Designing a minibinder against a VC0181 family protein

How can a small helical binder fit a surface that mixes greasy side chains with amides and positively charged lysines? The target is an integrative and conjugative element protein of the VC0181 family, from Bacteroidota. The site spans strands, helices and loops, so a partner must cover nonpolar atoms without leaving polar groups stranded. All structures and effects on binding described here are computed estimates, not laboratory measurements.

Target sequence: MINIEVGVYNIFFSKKVLNDIKIYKQDTKEKNESGGILLGQVLNQNIYVLKYSDPCKSDKSTRYSFERDKKNAQKIINHEFAESSGKTIYLGEWHTHPEKLPTPSNQDLKMIKEQYKKNKLNEKFLILFILGTQDFYIGIYTGKEIISKTLPLK

Starting binder, 94 residues: NDPLAAFGLSGAFDNEDNLDLVFVQMQRRIEAMDPNAKEGIKRARKLAKKYFELLDEYEELEESDEDNEEEKEELLERMKSLAYQVFRIILENQ

The predicted pose of the binder on its target:
């Protein structure tokens, strides 16, 4: 796992999850944005990102936009919650950008704020993960602010 | 007598996808130990840290193109041994 300090939080990101998401990198002109959700477990300030969802056919994407299917995402959240006896929860969103150094758009920020307001889970944050072609962006939205880092993919 | 069975982790080392979950369970169970069991907590944390270091090595071998299956098997056995020791300490200090 990769440990990423973001504010008071320690994000332990599964290398398997990270490597699987890297397959969706927008490194050609033909690739649309891809995305999905992140899932895992929380223990105090330690956030363990353990699972992700793949893009599905009912998602809507262009070169510069991604909107995940709400019903499919909710099915995945419910399944993982049940399978883990309530330990594995919805942690946030991932998607791709075609630029090298990804930065959230105003639309991305609006999306994460809306998901935070709808989030009925016990945790008071959401992760925003954006895969660029050289770096990735990882941010934590706490309901008032977003604290973030941008790191190389290596 | 399998200390992993008490935590629903029997056979966890048969699937490489479970190695992260084993570490997460170590952290969760150490956090739940009796706070008066100071030496047990200290020792369990040290062993869990070693498990995490070996997991990092395992992940580097997974990313290599070289034939390293013997080295990966040796790491898995060491990680399994560390996990047994951690969960045994947890059981002894419940």

Every mutation is in the binder, and each step is built on and compared with the best design so far.

Step 1. Q: What does R28F do in the binder's second helix? A: It is predicted to be deleterious. R28 hydrogen-bonds to target Q41, whereas F28 lies against Q41 and L43 and cannot supply that bond. In this setting, the added packing apparently does not make up for the lost polar contact. The starting design is kept.

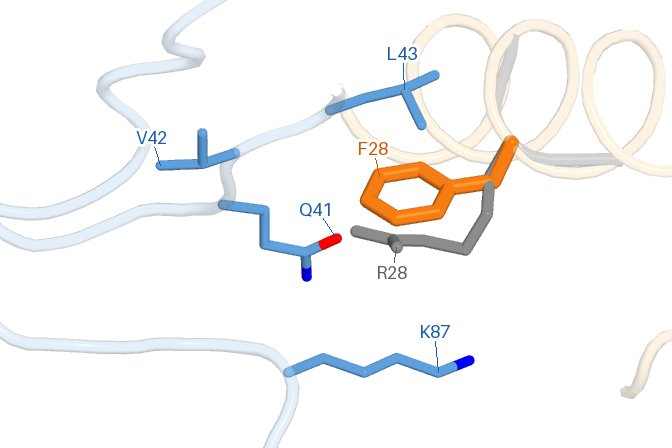
R28F near target Q41, V42, L43 and K87, with the old side chain in gray, the new one in orange and target residues in blue. These views use one predicted model apiece and draw its polar contacts as dashes; the text goes by what most predictions agree on, which may be fewer bonds.

Step 2. Q: How does E59L fare in the third helix? A: The prediction is strongly deleterious. E59 hydrogen-bonds to the backbone of target M1 and rests against target K15, but with leucine no reliable binding arrangement emerges. Losing a carboxylate that can accept a backbone hydrogen bond beside a lysine is a plausible cause. E59 stays.

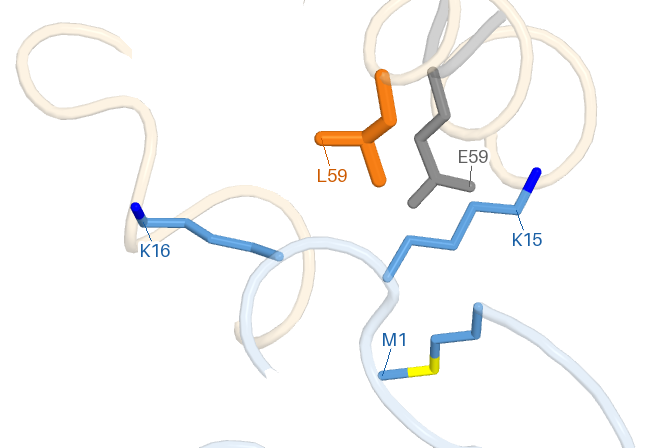
E59L beside target M1, K15 and K16.

Step 3. Q: What happens when L21I, F23I, Q27L and F52Y are combined? A: Together they are predicted to be strongly deleterious. Beforehand, F23 contacts target Y48 and F52 contacts target M1 and F12, while L21 only grazes target Q41, and Q27 target L43 and Y48. The variant cannot be placed on the target with confidence. Removing one aromatic ring or adding a hydroxyl to the other could disturb packing, but no single mutation can be blamed, and none is kept.

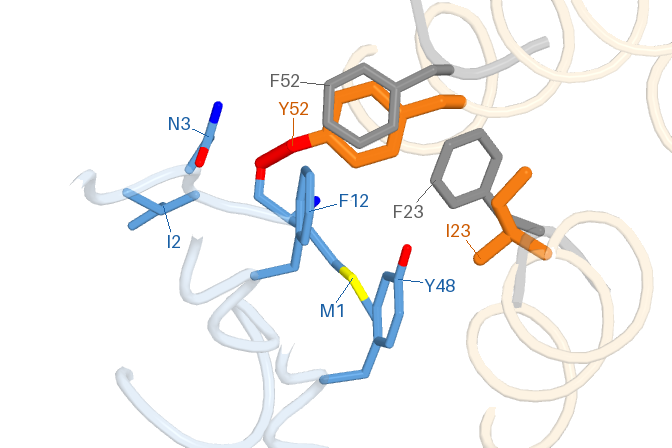
F52Y and F23I with target M1, I2, N3, F12 and Y48.

Step 4. Q: What is the effect of D17Q, in the second helix? A: A deleterious one is predicted. Both side chains lie against target K16, but glutamine lacks the negative charge that may suit this lysine. Elsewhere, binder E31 loses its hydrogen bond to target N44, so the cost may not be purely local. D17 is retained.

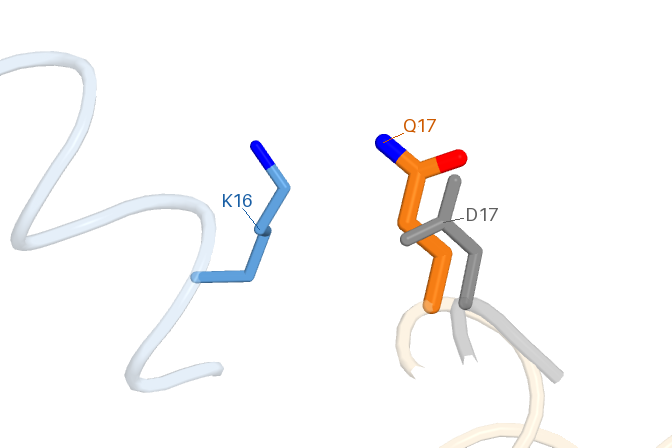
D17Q next to target K16.

Step 5. Q: How does the set D17E, L21Y, F23Q and E59L perform? A: It is predicted to be strongly deleterious. The original residues meet target K16, Q41 (faintly), Y48, and M1 and K15, respectively, but the variant has no dependable pose in which to read new contacts. E59L has the same effect alone and could account for the result, which says little about the other three. The set is dropped.

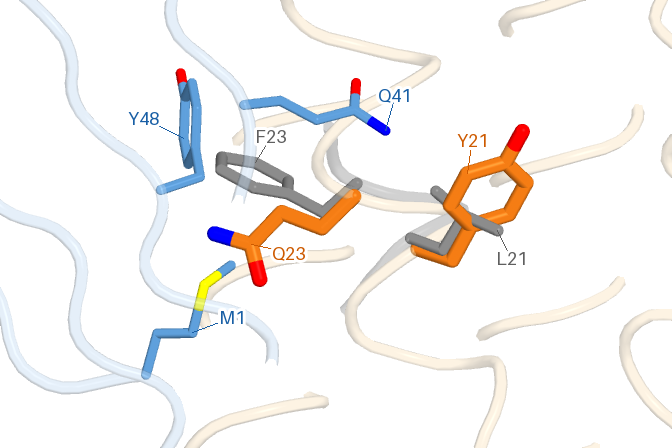
L21Y and F23Q near target M1, Q41 and Y48, with the variant laid onto the earlier design's pose.

Step 6. Q: What follows from D20P, F23Y, R28F and D56N together? A: The combination is predicted to be beneficial. P20 still contacts target M1 but gives up the aspartate's hydrogen bond to S14. Y23 only brushes target M1 and Y48, and F28 again trades a hydrogen bond to Q41 for packing against Q41 and L43. N56 bonds to the M1 backbone, where D56 had no lasting contact. Elsewhere, binder Q25 gains hydrogen bonds to target Q41 and K87, binder L55 settles against M1, and binder E31 loses its bond to N44. Q25 may replace what R28 offered Q41, which could explain why F28 is tolerated here, but no mutation can take individual credit. All four are carried forward in the new best design so far.

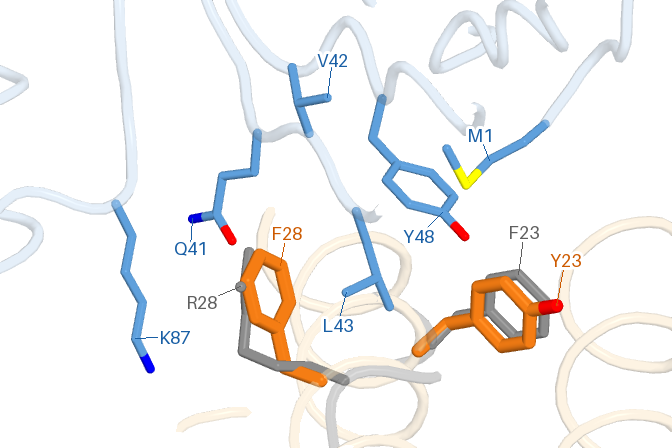
R28F and F23Y among target M1, Q41, V42, L43, Y48 and K87.

Step 7. Q: What does F52I do in the third helix? A: This mutation is predicted to be deleterious. Phenylalanine reaches both M1 and F12 of the target, while isoleucine reaches only M1. A smaller, branched side chain probably cannot span this nonpolar patch as the ring does. F52 stays.

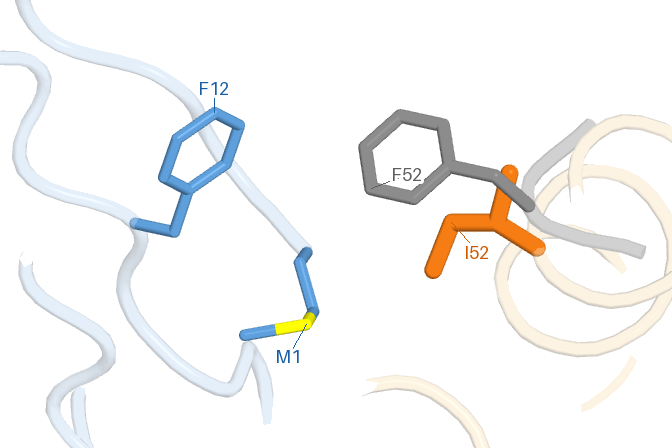
F52I facing target M1 and F12.

Step 8. Q: How does L21Y fare by itself in the second helix? A: It is predicted to be neutral. Leucine and tyrosine both merely skim target Q41 and L50, suggesting a peripheral position where extra bulk adds little. L21 is kept.

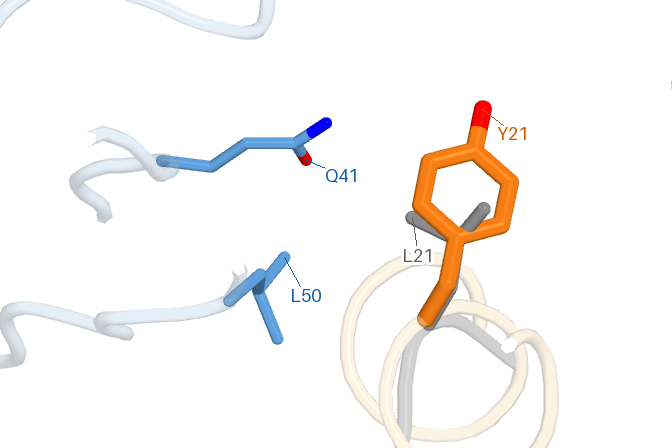
L21Y near target Q41 and L50.

Step 9. Q: What comes of combining N15H, F28H, E31D and N56D? A: The predicted effect is deleterious. Binder position 15, in a loop, has no steady contact with the target either way. H28 keeps the contact with target L43 and hydrogen-bonds to Q41, where F28 packed. D31 stays against L43 and adds a bond to target N44. D56 keeps the bond to the M1 backbone, and binder Y23 now rests against M1. These contacts do not explain the decline, but they show that added hydrogen bonds need not improve a design. None of the four is adopted.

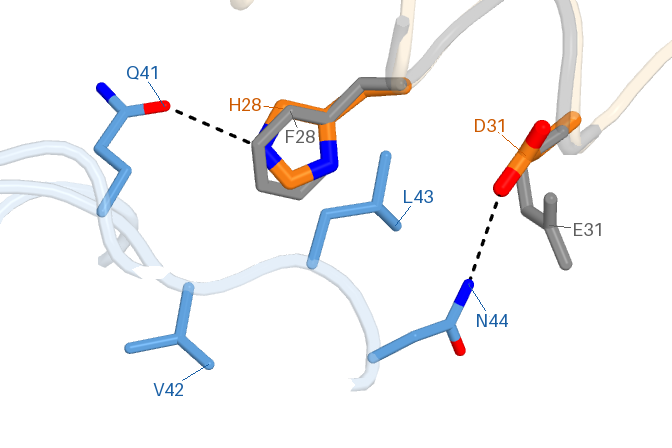
F28H and E31D with target Q41, V42, L43 and N44.

Step 10. Q: What is the result of E59D? A: The prediction is neutral. Like glutamate, aspartate hydrogen-bonds to the backbone of target M1 and lies against K15. Set beside E59L, this suggests that the carboxylate matters more than the exact side-chain length. The best design so far keeps E59.

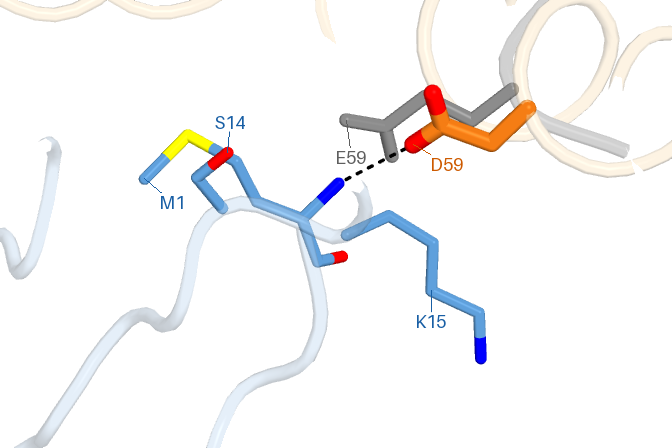
E59D beside target M1, S14 and K15.

Step 11. Q: How does Q25L affect the design, from its place in the second helix? A: It is predicted to be deleterious. The glutamine amide hydrogen-bonds to target Q41 and K87, whereas leucine finds no stable contact. Binder L21 gains packing with target L50, and Y23 with M1, while L55 loses its contact with M1. The new packing seems a poor exchange for the polar links, and Q25 remains.

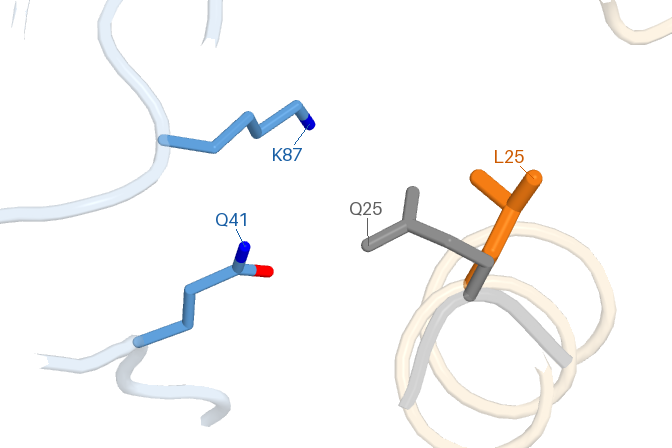
Q25L near target Q41 and K87.

Step 12. Q: What about Q27L, also in the second helix? A: A neutral effect is predicted. Either side chain makes only glancing contact with target L43 and Y48, so the greasier one probably buries little extra surface. Binder E31 loses its contact with L43 at no evident net cost. Q27 is kept.

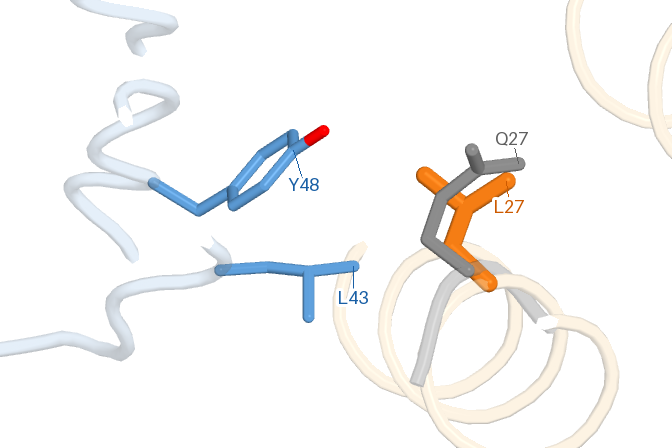
Q27L near target L43 and Y48.

Step 13. Q: What does R29A do in the same helix? A: It is predicted to be beneficial. R29 holds a positive charge close to target K87, while alanine makes no persistent contact with the target. The gain most likely comes from relieving repulsion between like charges, and alanine also suits a helix. R29A is carried forward into the best design so far.

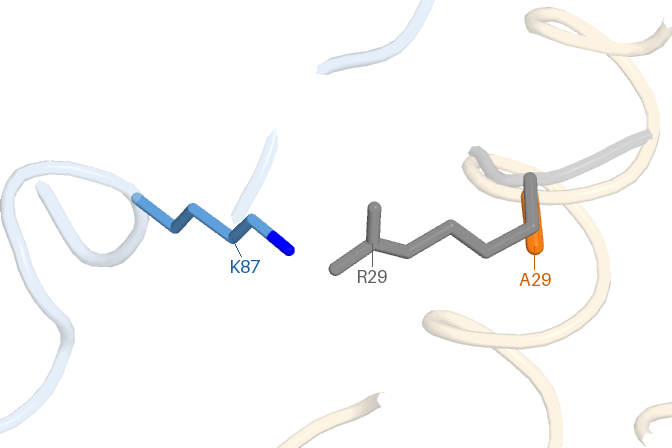
R29A near target K87.

Step 14. Q: What happens with E59P? A: The outcome is predicted to be strongly deleterious. In this design E59 hydrogen-bonds to the backbone of target M1 and to K15. Proline still touches K15 but makes neither bond, and binder P20 loses contact with target S14. As with leucine, the missing carboxylate is a likely cause, and proline may also distort the helix. E59 stays.

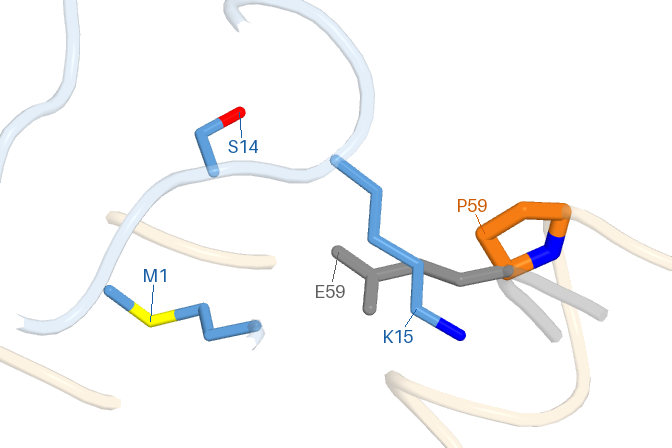
E59P beside target M1, S14 and K15.

Step 15. Q: How do E31I, F52Y, E59G and E63M fare together? A: They are predicted to be strongly deleterious. Beforehand, E31 contacts target L43, F52 covers M1 and F12, and E59 bonds to M1 and K15. E63, in the third helix, forms a salt bridge with target K15 and a hydrogen bond to N19. The variant yields no trustworthy pose. Removing the acids beside K15 is a reasonable suspect, though the individual effects cannot be separated. The set is not kept.

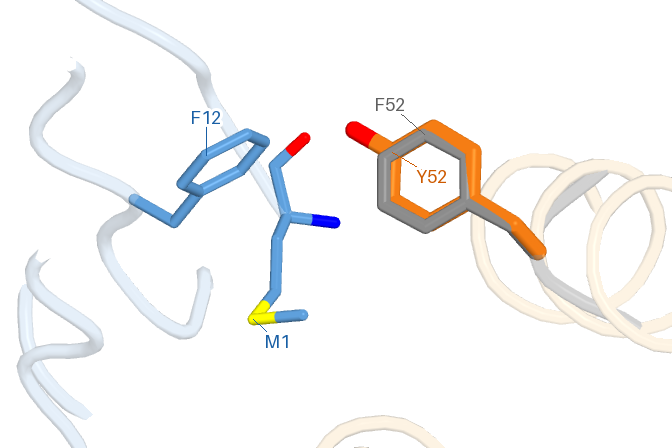
F52Y near target M1 and F12, with the variant laid onto the earlier design's pose.

The best design overall comes from step 13 and carries D20P, F23Y, R28F, R29A and D56N. It is predicted to be much better than the start, with a confidently modelled interface.

Final binder: NDPLAAFGLSGAFDNEDNLPLVYVQMQFAIEAMDPNAKEGIKRARKLAKKYFELLNEYEELEESDEDNEEEKEELLERMKSLAYQVFRIILENQ

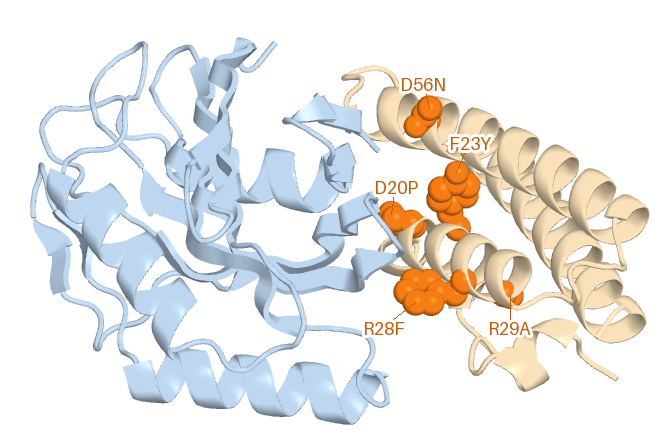
The whole final complex, with the target in pale blue, the binder in pale orange and the side chains that differ from the start as orange spheres.

What does this target want from a binder? The predictions favor an acidic side chain, glutamate or aspartate, at binder position 59 to engage the target's M1 backbone and K15. They also favor phenylalanine at 52 across M1 and F12, an amide at 25 bonding to Q41 and K87, and aspartate at 17 beside K16. At 29, a small uncharged residue is preferred to arginine near K87.

The rest of the modelled interface has less direct support. Binder P20, L55 and N56 surround target M1, V24 lies against Q41, Y48 and L50, E31 touches L43, and E63 pairs with K15 and N19. F28 covers Q41 and L43, but is favored only as part of a combination. Positions 21 and 27 tolerate the single mutations tried without gaining from them. The predictions argue against nonpolar replacements at 25 or 59, shrinking the ring at 52 to isoleucine, removing the charge at 17, and placing a positive charge next to target K87.